Engineer: The target is a UBN2_3 domain-containing protein from rosids, and the sequence may be only one domain of it. The binder is a nanobody. These are the two starting sequences.

Target: MEPASFNAFALGNGCVKFNGLNYADWSEQIQFQLGVLELDLAIIMDNEPTITKTSSEADKTLYEAWERSNRLSLSLMKMSISDNVKPSMPKTNNAREFMRMIKEYSQSDITDKSVVGNL
Starting nanobody: QVQLVESGGGLVQAGGSLRLSCAASRRTFSNLNAAWFRQAPGKEREFVAKITRRGGTTTYGDSVKGRFTISRDNAEYLVYLQMDSLKPEDTAVYYCAAIYIYLDTTRPSLYHYWGQGTQVTVSS

Folding the sequences together gives this model.
């Protein structure tokens, strides 16, 4: 990639922010940006890799890459949340879970708001 | 579980060309970087070429650089190895492999997904 000086802080400031309702647009943009940075491993894998003292070189290398992706992608996603919805954001150390809970947050408020006008 | 199946191997004269294909069983293959390895009888499995999951970056082993081209078609879950200017030294079983990571991944022990291999024989 040229220029090589691109950094994650600048990327986080330049993306559309999650406003509580725009999950589809937010998630599409954030996943694209994470893919450009090669930080999307924790998002695209179905399961968190497991590791033990006897794990193979392949499994250990995968876990290290997953851990880095999970930690850094979560930080970038948190920076992409609008200030007015940050207090409602999930407390999790798992990037994939964070995205799932944001999706649920966006959808659950629509259901509650549709119960308007009961006598 | 991604399953990989190679095809296109066979017998070819030196100086000739051959194209190998690797077909994947699952659309999750689009999330994986792909590589070709080869193994001649009595030798260790040798790195040939690799390509990023999006196809934007390729890397080649020194012995094949300039003669072989790796490419992929993510819509069809295919990876190709175009082999030109073939030499008798290229005779080997060729294996397709896949991995989530791209950087520093030329060692076979790092790969989780492998095909069964296809034989390529280059005659003098």
């Amino acid at each position: 990639m040229e220029p090589a000086s691109f950094n994650a802080f600048a990327l986080g400031n330049g993306c559309v922010k999650f406003n509580g309702l725009n999950y589809a647009d937010w998630s599409e943009q954030i996943q694209f940006q994470l893919g450009v940075l090669e930080l999307d491993l924790a998002i695209i894998m179905d399961n968190e890799p497991t590791i033990t003292k006897t794990s193979s070189e392949a499994d250990k290398t995968l876990y290290e890459a997953w851990e880095r992706s999970n930690r850094l992608s979560l930080s970038l996603m948190k920076m992409s949340i609008s200030d007015n919805v940050k207090p409602s954001m999930p407390k999790t150390n798992n990037a994939r879970e964070f995205m799932r809970m944001i999706k649920e947050y966006s959808q659950s408020d629509i259901t509650d708001k549709s119960v308007v006008g009961n006598l | 579980q991604v399953q990989l199946v190679e095809s296109g191997g066979g017998l070819v004269q030196a100086g000739g060309s051959l194209r190998l294909s690797c077909a994947a069983s699952r659309r999750t293959f689009s999330n994986l970087n792909a590589a070709w390895f080869r193994q001649a009888p009595g030798k260790e499995r040798e790195f040939v070429a690799k390509i990023t999951r999006r196809g934007g970056t390729t890397t080649y082993g020194d012995s094949v650089k300039g003669r072989f081209t790796i490419s992929r078609d993510n819509a069809e879950y295919l990876v190709y190895l175009q082999m030109d200017s073939l030499k008798p030294e290229d005779t080997a079983v060729y294996y397709c492999a896949a991995i989530y990571i791209y950087l520093d991944t030329t060692r076979p022990s790092l790969y989780h997904y492998w095909g069964q291999g296809t034989q390529v024989t280059v005659s003098s």

What does the binding site look like?

Analyst: It is mostly helical, with a greasy patch ringed by acid. Leu41, Ile44, Met45, Leu62 and Ala65 of the target give the grease; Glu38, Asp40, Asp46 and Glu57 give the negative charge. In the starting model, the binder's Tyr100 and Ile101 in CDR3 cover the patch, while Arg53 in CDR2 and Arg107 in CDR3 pair with Asp40 and Glu57. Binder numbers simply count along the chain. Structures and binding effects alike are computed: plausible, but not measured.

Engineer: The first trial joins two CDR3 replacements. Is it true that Tyr100→Phe/Arg107→Lys would leave binding to the target unaffected?

Analyst: No, binding is predicted to drop, so the starting design remains the working design. Tyr100 lies against Leu41, Ile44, Met45 and Leu62, and Arg107 forms a salt bridge with Glu57. The variant gets no reliable placement. Phe keeps the ring and Lys keeps the charge, so the contacts don't explain the loss.

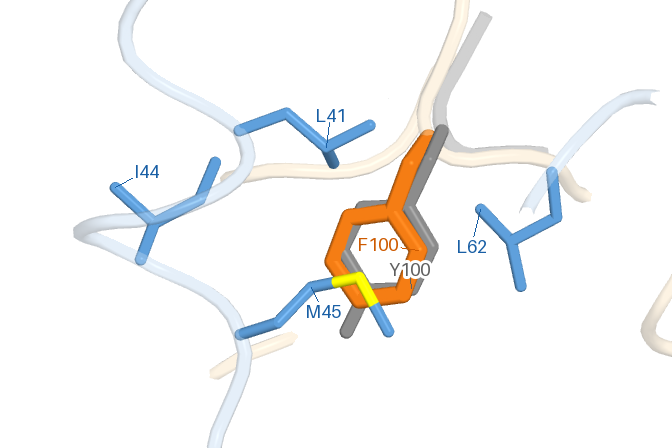
Close-up of Tyr100→Phe, with the old side chain gray, the new one orange, and target residues Leu41, Ile44, Met45 and Leu62 blue. Here and below, any dashes link polar atoms that lie close in one sampled model; the description keeps to bonds found in a majority of the models.

Engineer: Would the Arg53→Gly/Tyr100→Leu variant, with one change in CDR2 and one in CDR3, be preferred over the working design for engaging the target?

Analyst: No, the working design is the predicted better binder and stays. Arg53 pairs with Asp40, and glycine has no side chain to do so. Leu100 is still greasy but lacks the aromatic ring. Either loss could contribute; the model finds no dependable pose, and the pair can't be separated.

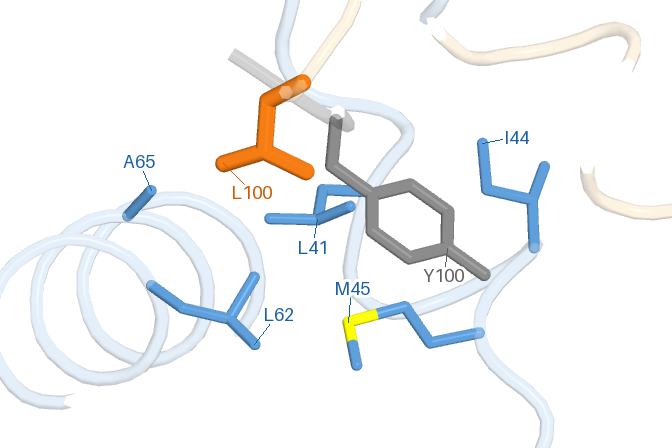
Close-up of Tyr100→Leu near target residues Leu41, Ile44, Met45, Leu62 and Ala65.

Engineer: Next come a CDR1 and a CDR3 position. Is binding better after Leu32→Phe/Ile101→Gly, or not?

Analyst: Better, yes, by prediction, and both replacements carry forward. The contacts alone wouldn't suggest it. Ile101 gives up its packing on Thr61 and Ala65, and residue 32 has no steady contact before or after. The binder does shift: Tyr102 now meets Ala65, while Tyr100 leaves Leu62. Perhaps the small glycine makes room for that shift, but the credit can't be divided.

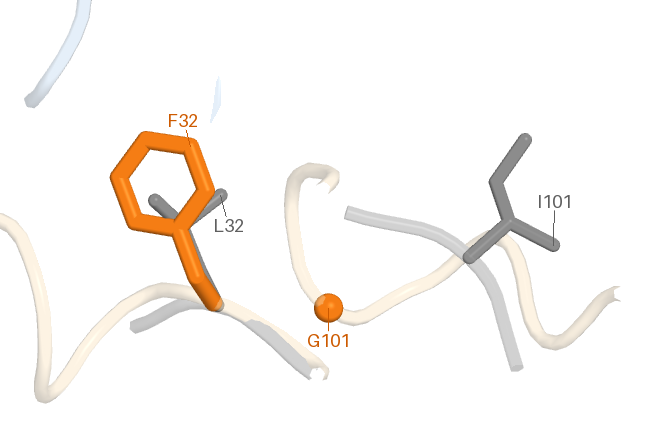
Close-up of Leu32→Phe and Ile101→Gly, with the old binder laid onto the new pose and no target residue near enough to be drawn.

Engineer: Is it true that Tyr102→Phe, a single CDR3 replacement, would leave binding to the target unaffected?

Analyst: No, binding is expected to rise, and Phe102 joins the working design. Tyr102 rests on Glu38 and Ala65; Phe102 keeps only the Glu38 contact. The two side chains differ by one hydroxyl, so that group seems unnecessary here, though the contacts don't show why losing it helps.

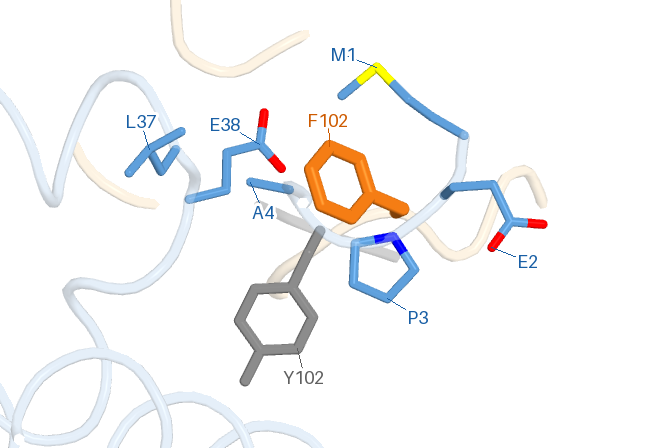
Close-up of Tyr102→Phe, with the old binder laid onto the new pose near target residues Leu37 and Glu38 and the chain start, Met1 to Ala4.

Engineer: Would the Arg54→Asp/Phe102→Asn variant, changed in CDR2 and CDR3, be preferred over the working design for engaging the target?

Analyst: No, the working design is predicted to bind far better, and it stays. Arg54 hydrogen-bonds to the backbone of Gly35; Asp54 makes no steady contact. Asn102 only grazes Glu38, where Phe102 had packed. The pose also moves, costing Asn31 its bond to Asp40 and Ser109 its bond to Glu57. A negative charge beside so acidic a site is a likely handicap, but the pair leaves that unproven.

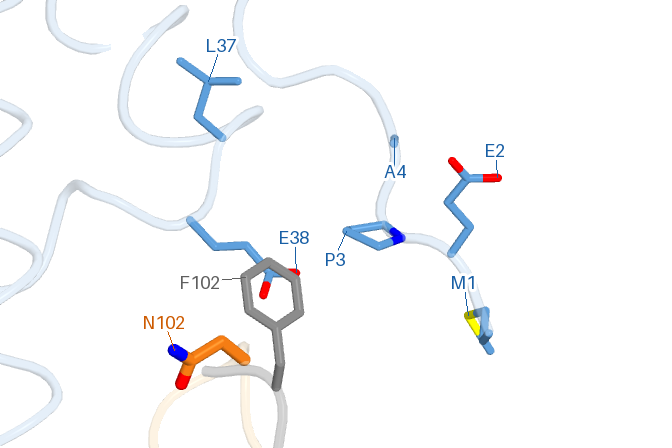
Close-up of Phe102→Asn near target residues Leu37 and Glu38 and the chain start, Met1 to Ala4.

Engineer: Is binding better after Arg26→Lys/Tyr100→Leu, in CDR1 and CDR3, or not?

Analyst: Not better; it is predicted to be much worse, and the working design holds. Lys26 keeps the salt bridge that Arg26 makes with Asp46. In the current model, Tyr100 hydrogen-bonds to Asp40 and to the backbone from Glu38 to Leu41, and Leu100 makes none of those bonds, packing only on Leu41 and Leu62. A purely greasy side chain probably can't serve this partly polar spot.

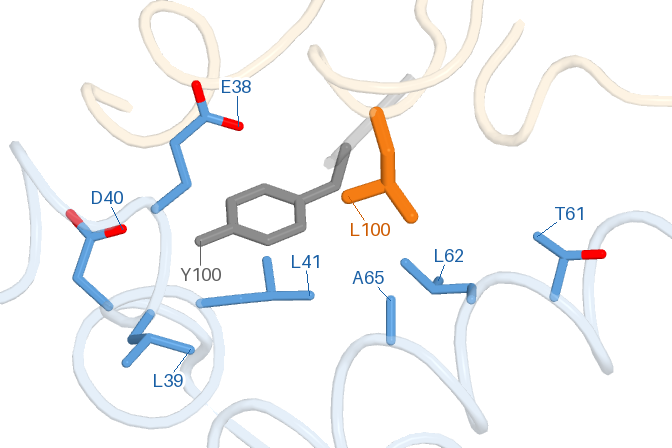
Close-up of Tyr100→Leu near target residues Glu38, Leu39, Asp40, Leu41, Thr61, Leu62 and Ala65.

Engineer: Is it true that Tyr100→Phe/His112→Val, both in CDR3, would leave binding to the target unaffected?

Analyst: No, a large drop is predicted, and the working design is unchanged. Phe100 lacks the hydroxyl of Tyr100, which may matter amid those hydrogen bonds. His112 bonds to the backbone of Ala58 and packs on Thr61 and Leu62; valine can pack but has no polar group to bond with. No trustworthy pose emerges to show which loss counts more.

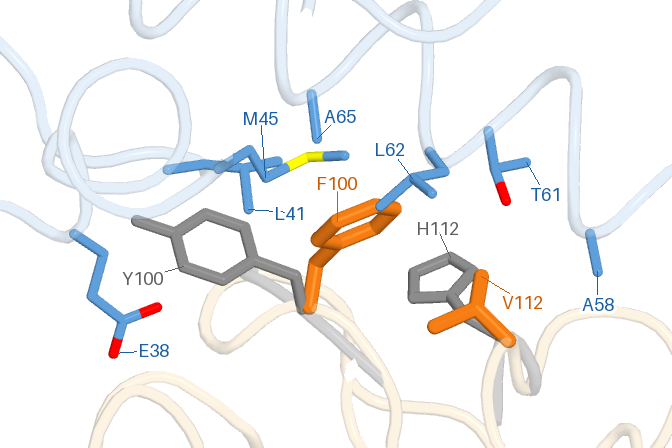
Close-up of Tyr100→Phe and His112→Val, laid onto the earlier design's pose, near target residues Glu38, Leu41, Met45, Ala58, Thr61, Leu62 and Ala65.

Engineer: Would the Phe32→Arg/Asp104→Glu variant, changed in CDR1 and CDR3, be preferred over the working design for engaging the target?

Analyst: No, the working design is predicted to be far stronger and is kept. Phe32 now packs on Leu41 and Ile44, whereas Asp104 has no steady contact. Putting a charged arginine against two greasy residues is a plausible cause, but the variant has no reliable pose to confirm it.

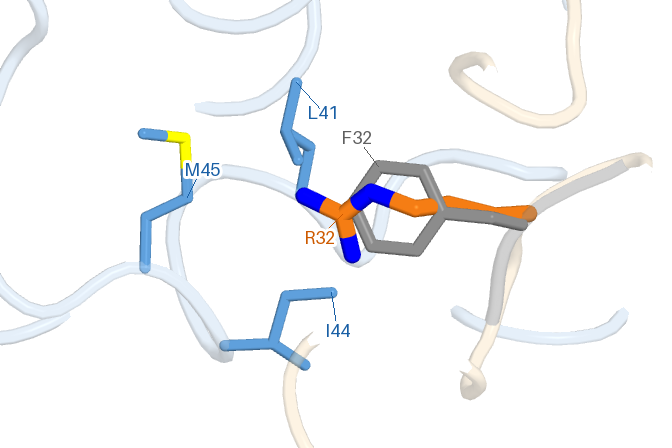
Close-up of Phe32→Arg, laid onto the earlier design's pose, near target residues Leu41, Ile44 and Met45.

Engineer: Is binding better after Ile99→Leu/Phe102→Asn, both in CDR3, or not?

Analyst: Better, yes, according to the prediction, and both carry forward. Residue 99 has no steady contact either way. Phe102 packs on Glu38; Asn102 instead makes a hydrogen bond to Glu38 through its own backbone. Arg54 loses its bond to Gly35, yet the ranking still improves. Polar asparagine may simply sit more easily beside an acid than a greasy ring does, though Leu99 could share the credit.

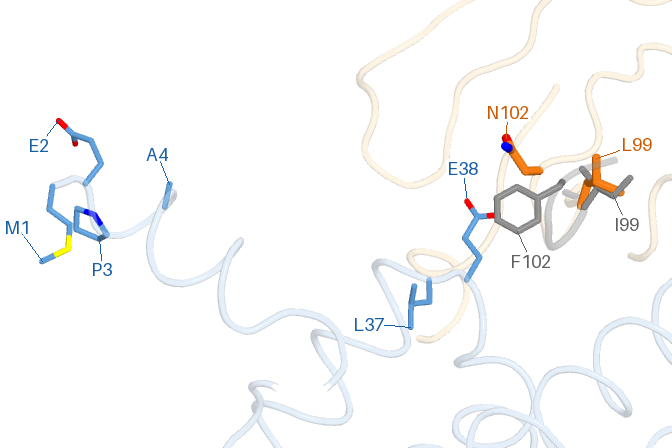
Close-up of Ile99→Leu and Phe102→Asn near target residues Leu37 and Glu38 and the chain start, Met1 to Ala4.

Engineer: Is it true that Thr28→Val/Gly101→Arg, in CDR1 and CDR3, would leave binding to the target unaffected?

Analyst: No, binding is predicted to fall sharply, so the working design stays. Thr28 packs on Ile44, and Gly101 lightly brushes Glu38. Valine should suit a greasy neighbor and arginine an acidic one, so charge and polarity don't account for the fall. Arginine's bulk in place of glycine is one possible cause, but no confident model shows it.

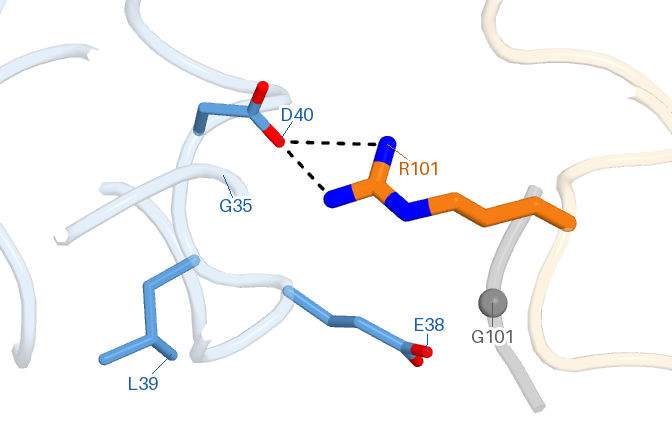
Close-up of Gly101→Arg near target residues Gly35, Glu38, Leu39 and Asp40.

Engineer: Would the Asn31→Lys/Gly101→Asn variant, again in CDR1 and CDR3, be preferred over the working design for engaging the target?

Analyst: No, the working design is the much better predicted binder and remains. Asn31 hydrogen-bonds to Asp40 and packs on Ile44; Lys31 forms a salt bridge with Asp40 instead. Arg53 then pairs with Glu38 rather than Asp40, and Phe32 loses Ile44. The new charge pairs apparently don't repay the lost packing. Asn101 makes no steady contact.

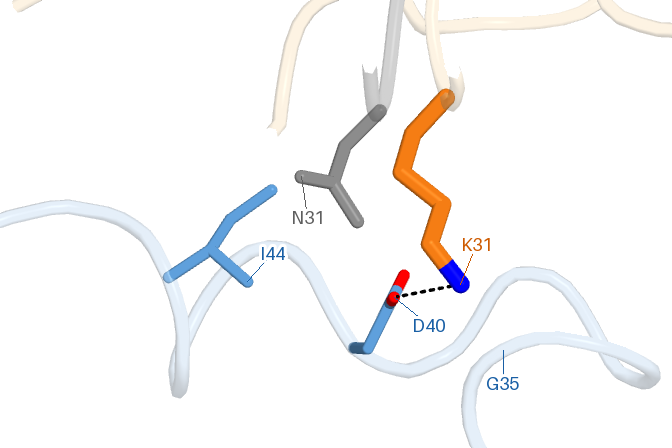
Close-up of Asn31→Lys near target residues Gly35, Asp40 and Ile44.

Engineer: Is binding better after Tyr100→Val/His112→Ile, both in CDR3, or not?

Analyst: Not better; the prediction is far worse, and the working design stands. Tyr100 packs on Glu38, Leu41 and Ala65 and bonds to Asp40 and nearby backbone, while His112 bonds to the backbone of Ala58. Valine and isoleucine are greasy but can't hydrogen-bond through their side chains, a likely weakness at both places. The pose is too uncertain to weigh them separately.

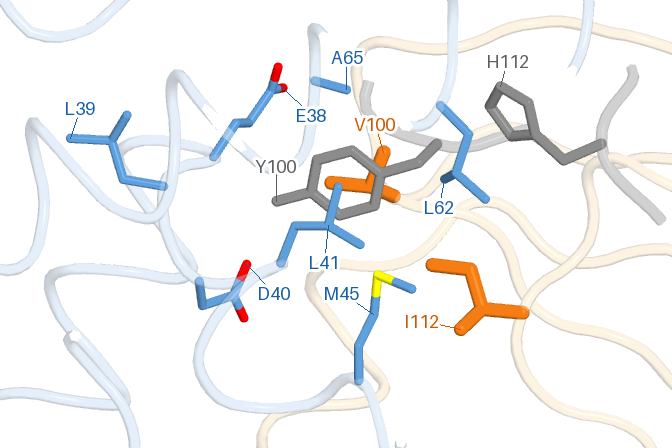
Close-up of Tyr100→Val and His112→Ile near target residues Glu38, Leu39, Asp40, Leu41, Met45, Leu62 and Ala65.

Engineer: Is it true that Phe32→Tyr/Tyr100→Trp, in CDR1 and CDR3, would leave binding to the target unaffected?

Analyst: No, a steep loss is predicted, and the working design is retained. Trp100 packs on Asp40, Leu41 and Ile44 but makes none of the hydrogen bonds of Tyr100. Tyr32 merely skims Leu41 and Ile44, where Phe32 packs firmly. Aromatic bulk alone does not seem to be enough at 100, though both changes may contribute.

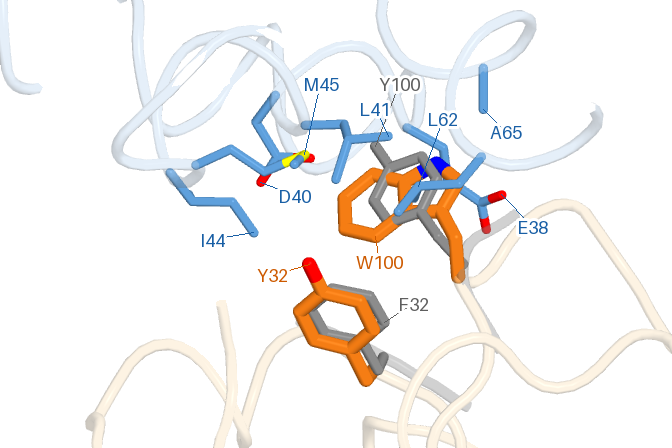
Close-up of Phe32→Tyr and Tyr100→Trp near target residues Glu38, Asp40, Leu41, Ile44, Met45, Leu62 and Ala65.

Engineer: Would the variant with Tyr100→His alone be preferred over the working design for engaging the target?

Analyst: No, the working design is predicted to bind far better and stays. With nothing else altered, this loss belongs to position 100. Histidine is polar and aromatic, but its ring is smaller and has no hydroxyl, so it probably can't match tyrosine's mix of packing and hydrogen bonding. Its pose is unreliable.

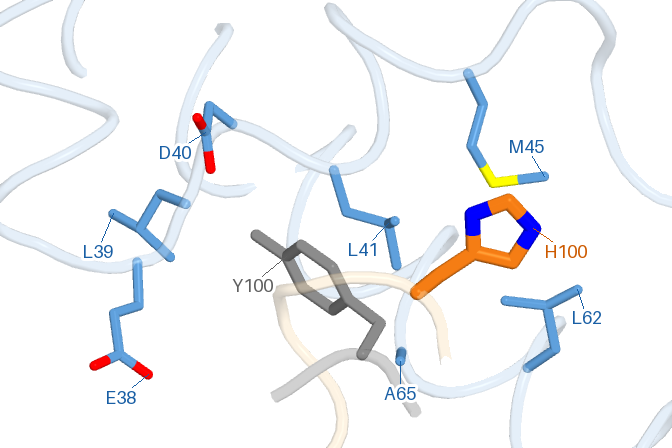
Close-up of Tyr100→His near target residues Glu38, Leu39, Asp40, Leu41, Met45, Leu62 and Ala65.

Engineer: Is binding better after Tyr111→Phe/Tyr113→Gln, toward the end of CDR3, or not?

Analyst: Not better; it is predicted to be much worse, and the working design is unchanged. Tyr111 only brushes Ala58, and Tyr113 only brushes Met45 and Leu62; both replacements lose even that. The binder shifts, and although Tyr100 gains Met45 and Leu62, Thr28 and Phe32 leave Ile44 and Asn31 loses Asp40. Those CDR1 losses may explain the fall, but not which replacement causes it.

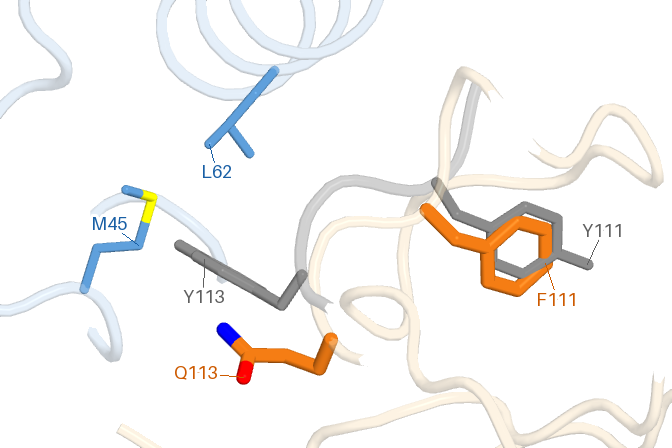
Close-up of Tyr111→Phe and Tyr113→Gln near target residues Met45 and Leu62.

Engineer: That was the last trial. Which design stands?

Analyst: The one carrying Leu32→Phe, Ile99→Leu, Ile101→Gly and Tyr102→Asn. It is predicted to bind far better than the start, with moderate confidence in its modelled interface.

Final design: QVQLVESGGGLVQAGGSLRLSCAASRRTFSNFNAAWFRQAPGKEREFVAKITRRGGTTTYGDSVKGRFTISRDNAEYLVYLQMDSLKPEDTAVYYCAALYGNLDTTRPSLYHYWGQGTQVTVSS

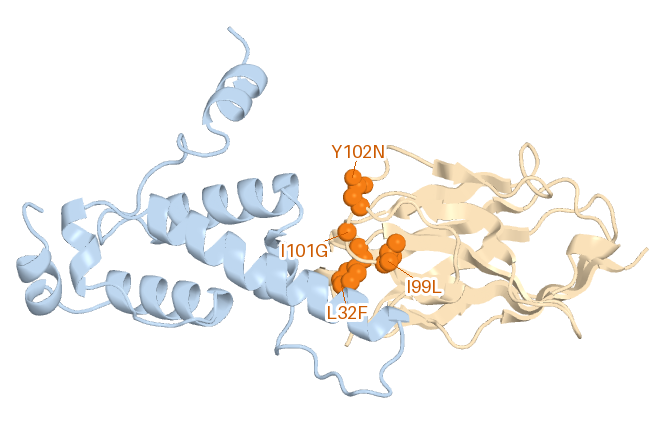
The whole final complex, with the target pale blue, the binder pale orange, and the side chains that differ from the start shown as orange spheres.

Engineer: So what does this target want from a binder?

Analyst: Above all, the predictions favor tyrosine at 100, a broad ring that can also hydrogen-bond, set among Glu38, Asp40, Leu41 and Ala65. Phe, Leu, Val, Trp and His all rank lower there, though only His was tried alone.

Around it, they favor a greasy aromatic at 32 against Leu41 and Ile44; Arg and Tyr fare worse, each in a pair. They also favor keeping His112, which both bonds and packs; Val and Ile fail there, but always alongside a change at 100. Positive charge suits the acidic rim: Arg26 faces Asp46, Arg53 faces Asp40 and Arg107 faces Glu57. Their replacements were never isolated, so how much each matters is open.

Glycine at 101 and asparagine at 102 belong to the best design, but Asn102 succeeds beside Leu99 and fails beside Asp54, so context counts. The things to avoid are swapping Tyr100, putting charge against the greasy patch and, more tentatively, adding acid near the acidic rim. Extra positive charge isn't automatically useful either, as the Lys31 and Arg101 pairs suggest.